# Minibinder recognition of a bacterial uracil-DNA glycosylase-like domain

A tryptophan on a helix marked one flank of the binding site on this bacterial uracil-DNA glycosylase-like domain-containing protein. Nearby lay an exposed strand edge and, beyond it, a largely nonpolar helical surface. All structures and binding effects described here were computed, and none was measured.

Target sequence: MGHKYEKRGAKRLHKKPSEPEIAACRPWLEAELDLIKPSIIVCLGATAAQALMGKEARVTRIRGQFLPHEAAEYITATIHPSALLRMPEEEKRHEEYRLFVEDLRKVKEKLS

Starting 64-residue binder: QRPSLARFKFFLAVNRNGDYIVYGIRLDDDGDYDIVTVDRNGRRRRRFRSAFAEAFDRIARILQ

Computed backbone of the complex, before any changes:
Amino acid sequence: MGHKYEKRGAKRLHKKPSEPEIAACRPWLEAELDLIKPSIIVCLGATAAQALMGKEARVTRIRGQFLPHEAAEYITATIHPSALLRMPEEEKRHEEYRLFVEDLRKVKEKLS
Amino acid sequence: QRPSLARFKFFLAVNRNGDYIVYGIRLDDDGDYDIVTVDRNGRRRRRFRSAFAEAFDRIARILQ
């Protein structure tokens, strides 16, 4: 019995580029992604990062880096923007906002 | 109803022209999502609104 390809949960490492790891996408989302043809995907928050990059993914390690991925030329991660809205300490919130902006500026620069 | 934030995983997908979408997928259900699409001029298309409209507006300003 040849179970070599089934060890990986049937997703297969040979999956075509038109089949992103974001399973369960609705036709609307697939149509939007087909129109945009993204070069970079940014996971917003740890849970999103773990969904696409594995449960060991950590935003603090990934942010500022651009890694290869099947769903786009690059994938990266940053904090979930709602985390900024919930921070009670103004000084900490301003610093995290600055870092969040810097993460997105690097994305914009990577696209050029 | 308004879904809990913990139920959605949000992503920003952007291309080299600066076009982008912000979308959320509810991974525990495999089917529900919330899409906010924005063109390179920062104009929001009305598909679905997330509970994080303010945060997505901030993303749009940064990417302009």

The binder's first strand paired with the target's edge through backbone hydrogen bonds. Its other strands lay against target W28 and its neighbours, while its second helix reached target P81 and F100. Each mutant carried substitutions in the binder and was compared with the parent, the best design up to that point.

## 1. I21K + R58L

I21, on the second strand, rested against target L33 and I36, while helical R58 only grazed target L85 and Y97. The pair was predicted to improve binding and became the parent.

In a shifted pose, L58 nestled against target Y97, F100 and V101, a greasy patch that plausibly suited leucine better than arginine. K21 made no lasting contact, but binder Y23 gained a hydrogen bond to target E32.

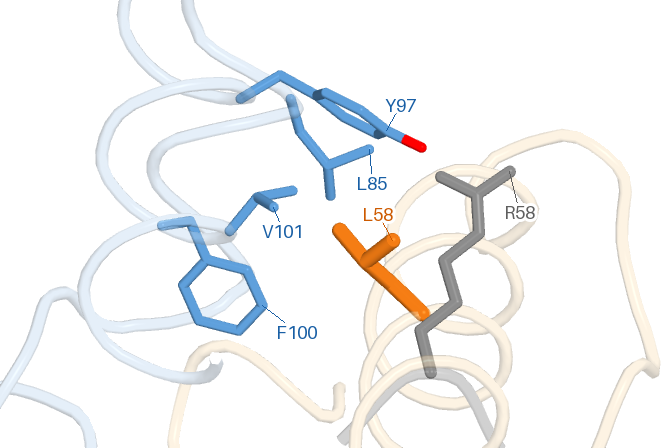
R58L beside target L85, Y97, F100 and V101, with the old side chain gray, the new one orange and target residues blue. Throughout, dashed lines are the polar contacts of just the one model drawn; the description keeps to bonds found in a majority of the models.

## 2. K21P + L58D

K21 had no regular partner, and L58 covered target Y97, F100 and V101. Predicted binding was greatly reduced.

The complex could not be modelled reliably. Proline may have disrupted the strand, and aspartate would have brought charge to a nonpolar patch.

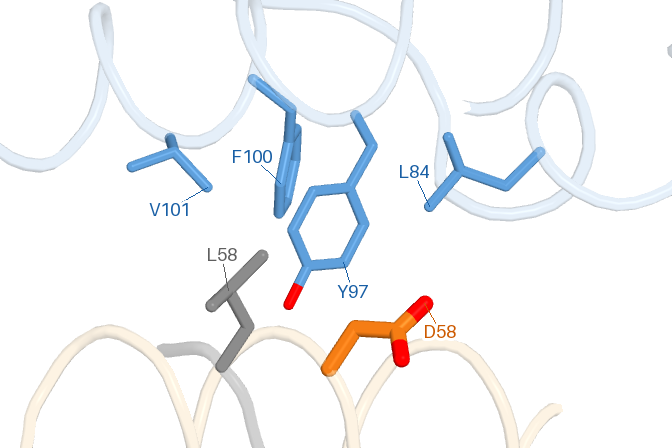
L58D, laid onto the parent's pose, with target L84, Y97, F100 and V101.

## 3. A13Y + L63E

A13 lay against target P38, and L63 against target K108. The mutant underperformed badly in silico.

No dependable pose emerged. Tyrosine may have been too bulky beside the paired strands, although the loss of L63 could also have mattered.

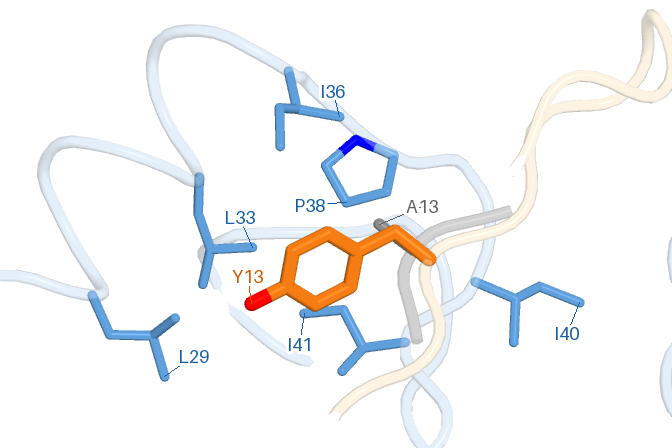
A13Y among target L33, I36, P38 and I41.

## 4. Y23P + L27M + L58M

Y23 hydrogen-bonded to target E32 and leaned on target I36, L27 was free, and L58 met the target Y97 patch. Together the substitutions were predicted to impair binding severely.

The binder's placement became uncertain. Proline was the likeliest cause, since it removed both the phenol and a strand's backbone amide hydrogen.

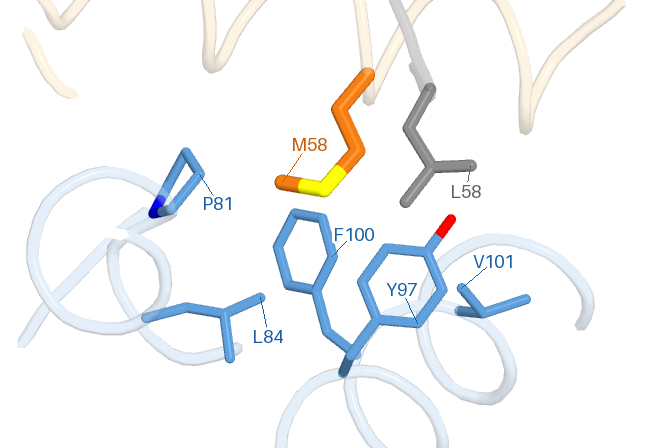
L58M near target Y97, F100 and V101.

## 5. L27I + F52V

Neither L27, on the second strand, nor helical F52 held a consistent contact. Predicted binding was essentially unchanged, and the parent was kept.

I27 brushed target E21, A24 and C25, while V52 stayed clear. Both positions seemed peripheral enough to accept another nonpolar residue.

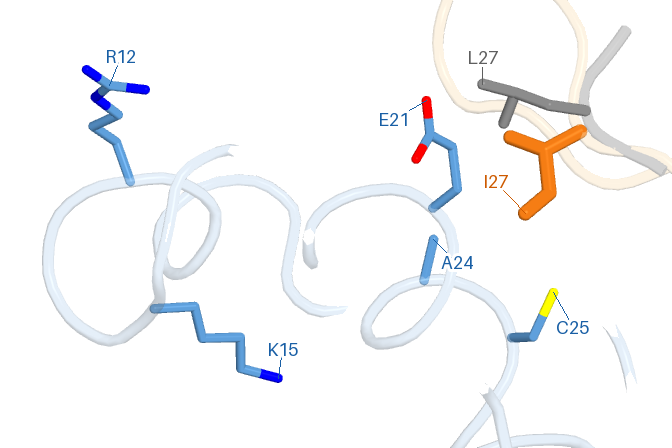
L27I near target E21, A24 and C25.

## 6. F8N + I25M

Loop residue F8 made a backbone hydrogen bond to target H80, and I25 fitted against target C25, W28 and L29. Predicted binding fell sharply.

The binder moved, N8 lost the bond, and M25 retained only target L29. Contacts had thus loosened at both ends of the site, and either loss could have been responsible.

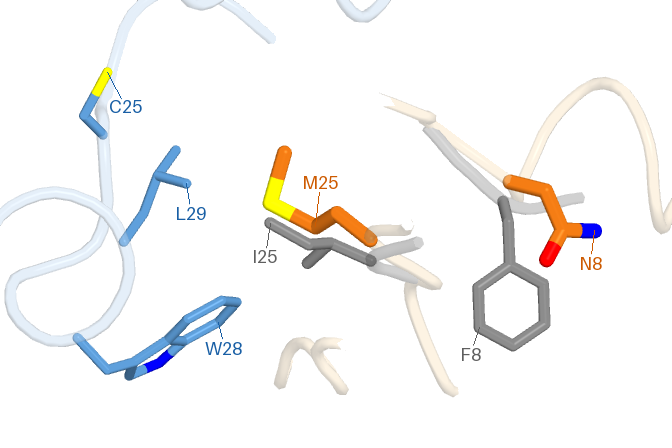
I25M and F8N, with target C25, W28 and L29.

## 7. D30F + Q64E

D30 sat in a loop without a partner, and the backbone of terminal Q64 bonded to target K108. This mutant underperformed in silico.

E64 kept that bond and F30 found nothing to touch. The pose shifted and binder F8 lost its bond to target H80, though the substituted residues' contacts did not explain why.

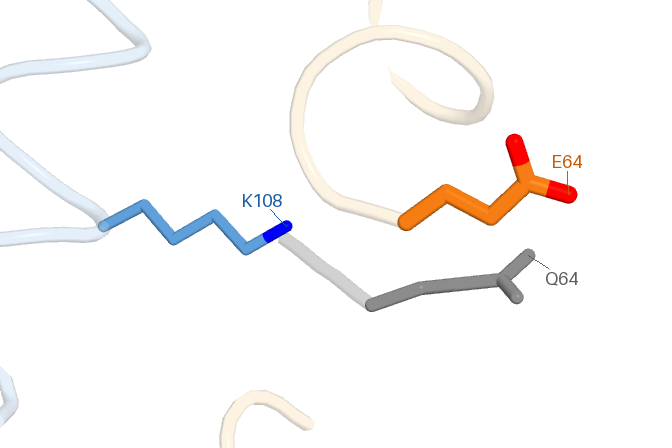
Q64E beside target K108.

## 8. L5K + V14A

L5 skimmed target H80, while V14 paired with the backbone of target S39 and I40 and touched target L111. Predicted binding stayed about level, so the parent stood.

K5 had no stable partner, but A14 preserved the pairing and the L111 contact despite a shift in pose. Position 14 apparently contributed mainly through its backbone.

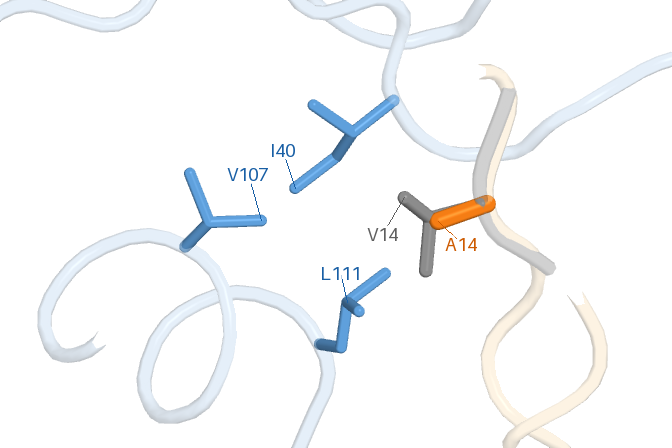
V14A with target I40, V107 and L111.

## 9. F8K + G18L

F8 supplied the backbone bond to target H80, and G18 lay just within reach of target L111. The substitutions were predicted to impair binding greatly.

L18 reached target K108 and L111, but the pose changed, K8 disengaged, and binder R16 lost its backbone bond to target S39. Position 8 may have needed its ring, or position 18 the flexibility of glycine.

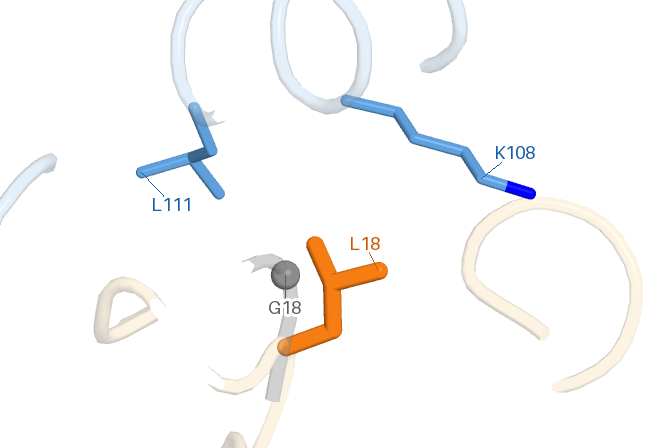
G18L beside target K108 and L111.

## 10. A55F + I62V

On the second helix, A55 touched target P81, and I62 met target V101, L104 and R105. The mutant outperformed the parent in silico and replaced it.

F55 spanned target L44 and P81, while V62 kept all three partners. The ring probably filled nonpolar space that alanine had left empty, though it was not tested alone.

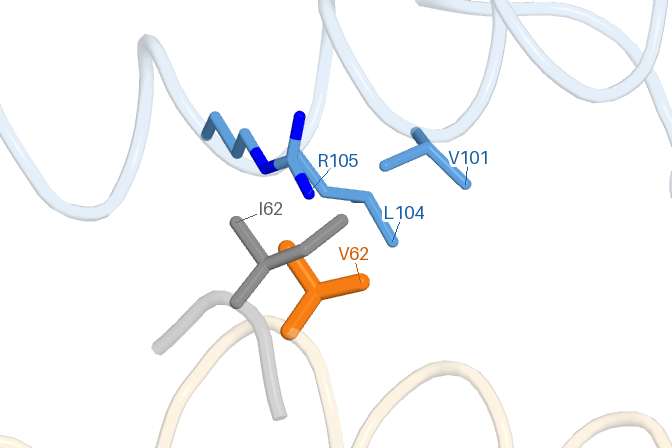
I62V against target V101, L104 and R105.

## 11. R16E + Y23H + I35Y

R16 formed a salt bridge with target E73, Y23 engaged target W28 and E32, and I35 also lay on W28. Predicted binding was much reduced.

The pose shifted and the salt bridge vanished. H23 scarcely reached target E32 and I36, and Y35 met target E6 instead. Two contacts with the tryptophan and a charge pair had gone together, which probably accounted for the decline.

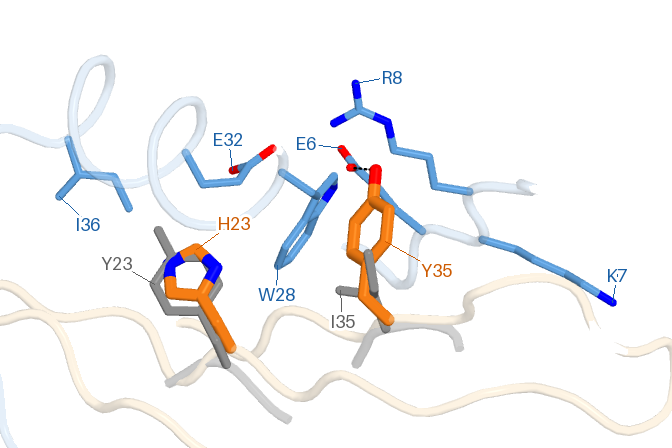
Y23H and I35Y with target E6, W28, E32 and I36.

## 12. A13R + R26Q

A13 adjoined target P38, whereas R26 had no persistent contact. The pair was predicted to impair binding.

R13 added a contact with target L33 and a hydrogen bond to the backbone of target I36, while Q26 remained free. The binder shifted, perhaps to accommodate the long arginine.

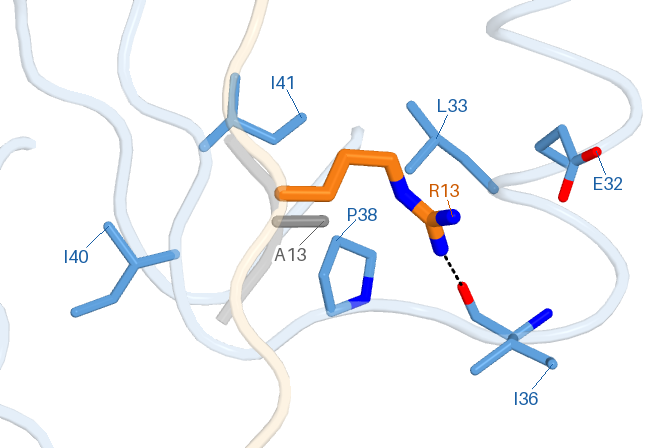
A13R among target L33, I36 and P38.

## 13. L5D + K9Y + R16E

L5 touched target P81 and S82, K9 lay along target I22 and T47, and R16 paired with target E73. In silico, the mutant underperformed.

D5 only approached target R86, Y9 met target T47 and A48, and E16 again lacked the salt bridge. In the altered pose, binder F11 left target C43 and A48. The charge reversal and poorer seating of F11 may both have contributed.

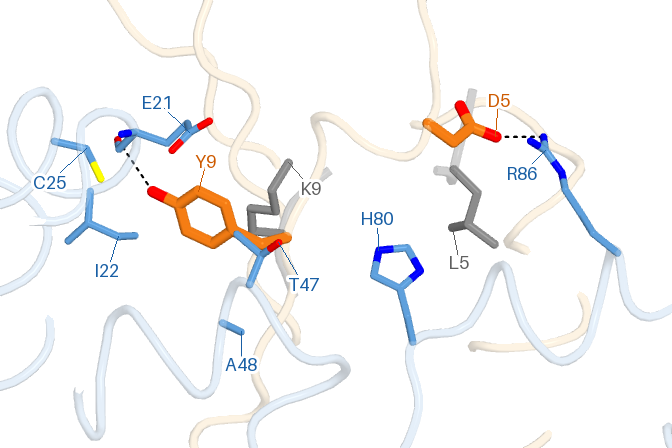
K9Y and L5D with target I22, T47, A48 and R86.

## 14. F11H + L12Y

F11 occupied a pocket of target L29, C43, A48 and L52, and L12 paired with target V42. Predicted binding dropped steeply.

H11 kept those neighbours and bonded to the backbone of target A48, while Y12 additionally reached target L44 and L104. The added contacts did not explain the result. Burying a polar imidazole or crowding the interface with tyrosine may have been costly.

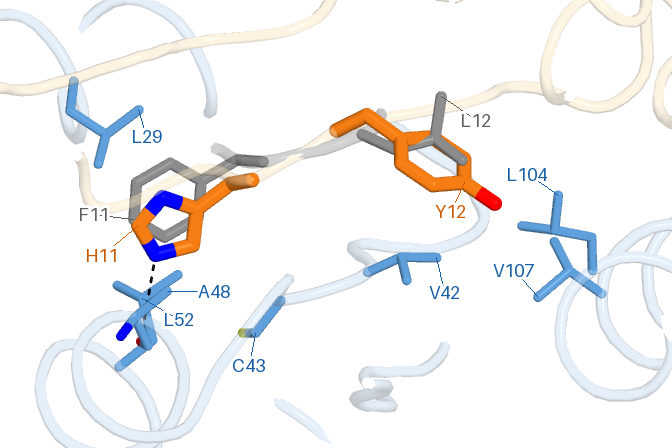
F11H and L12Y with target L29, V42, C43, A48, L52 and L104.

## 15. R16P + L58M

R16 held target S39 by a backbone bond and target E73 by charge, while L58 lay on target Y97 and F100. A large loss of binding was predicted.

P16 touched target S39 but made neither polar interaction. M58 still covered the patch and added target V101, so proline was the more probable culprit.

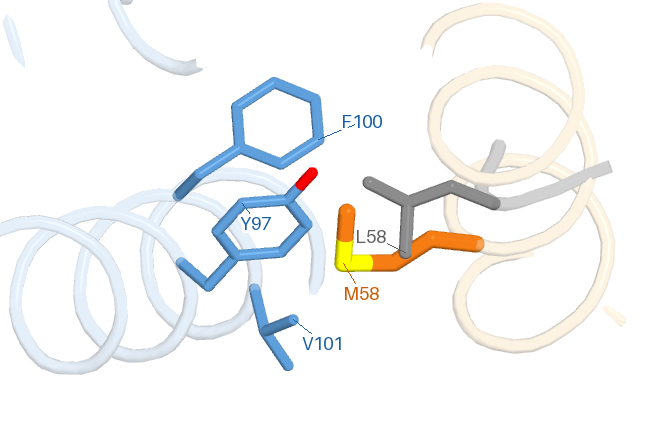
L58M against target Y97, F100 and V101.

## 16. F8Y + K9Q + E54R

F8 bonded to target H80, K9 touched target I22 and T47, and helical E54 had no regular partner. Predicted binding was improved, making this mutant the parent.

Y8 kept the backbone bond, Q9 retained target T47, and R54 grazed target L85. Binder I59 regained contact with target F100. These modest changes offered no clear explanation for the gain.

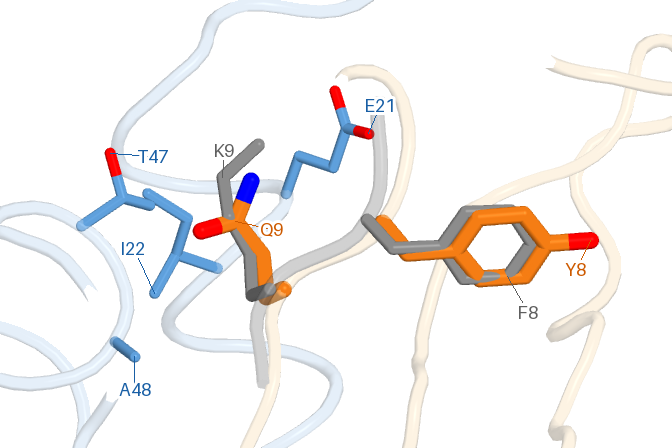
K9Q and F8Y, with target E21, I22, T47 and A48.

## 17. F10L + A13R + S50E

F10 paired with the backbone of target L44 and lay against target L44, H80 and P81. A13 met target P38, and S50 was free. The combination underperformed in silico.

L10 and R13 kept the old partners, and E50 found none. However, the pose moved and binder Y23 lost target W28 and E32, a plausible source of the decline.

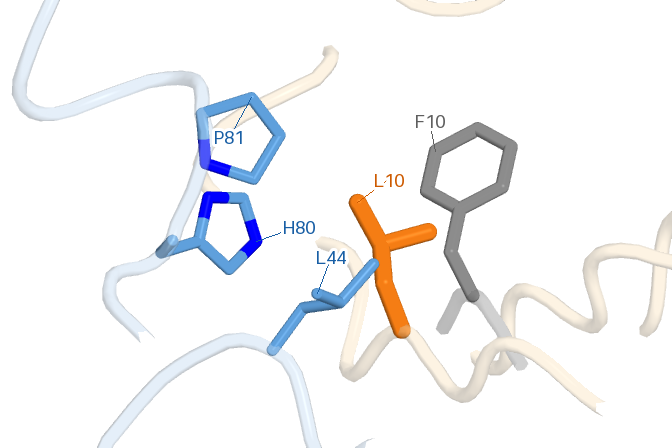
F10L with target L44, H80 and P81.

## 18. F10L + A13R

F10, against target L44, H80 and P81, and A13, against target P38, were replaced without S50E. Predicted binding was again reduced, so the decline did not require that substitution.

L10 held its contacts and R13 formed a salt bridge with target D34. As the binder shifted, its F11 left target L29 and its Y23 left target W28. The new charge pair apparently could not compensate.

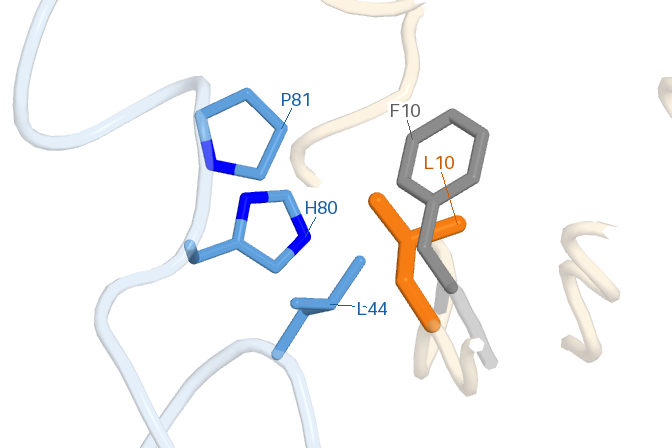
F10L beside target L44, H80 and P81.

## 19. F10L + A13R + L58E

The same two strand substitutions, facing target L44 and P38, were joined by replacement of L58, which lay on target Y97 and F100. This set was predicted to impair binding.

L10 kept its partners, R13 reached target W28, D34 and I36, and E58 hydrogen-bonded to target Y97 but lost F100. Every mutant carrying R13 had shifted and underperformed, suggesting a poor fit, although arginine was never tested alone.

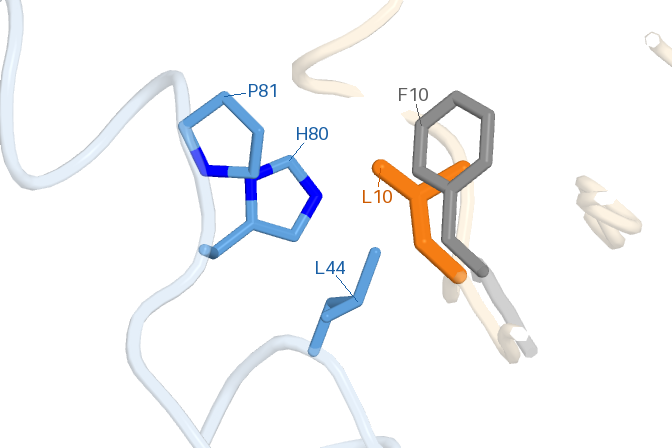
F10L against target L44, H80 and P81.

## The preferred design and the demands of the site

Mutant 16 was the best overall, with a confidently modelled interface and predicted binding far better than at the start. It carried F8Y, K9Q, I21K, E54R, A55F, R58L and I62V.

Final sequence: QRPSLARYQFFLAVNRNGDYKVYGIRLDDDGDYDIVTVDRNGRRRRRFRSAFARFFDLIARVLQ

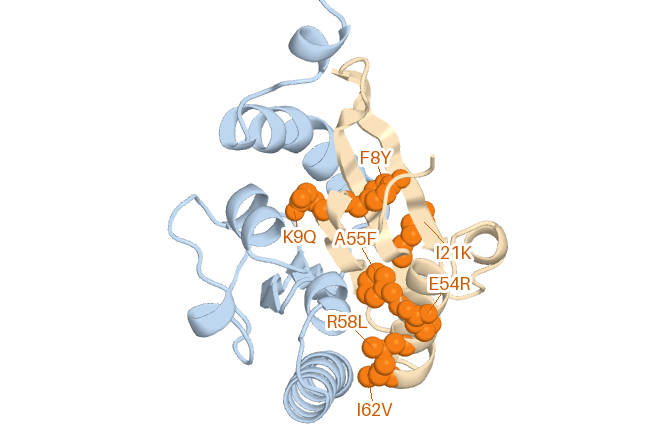
The final complex, with the target pale blue, the binder pale orange and side chains that differ from the start as orange spheres.

Because substitutions came in groups, individual preferences remained inferences. The predictions favored backbone pairing of binder positions 10, 12 and 14 with the target's S39–L44 edge. Around that core they favored phenylalanine at 10 and 11, leucine at 12, a small residue at 13 and an aromatic at 8. Binder R16 complemented target E73, while binder Y23, I25 and I35 covered target W28, with Y23 also bonding to target E32. On the binder's helix, nonpolar F55, L58, I59 and V62 suited the surface formed by target P81, Y97, F100, V101 and L104.

The predictions disfavored mutants with proline at binder positions 16, 21 or 23, acids at 16 or 58, bulk at 13, or polar replacements for the rings at 8 and 11. Extra contacts seldom helped when the established ones were disturbed.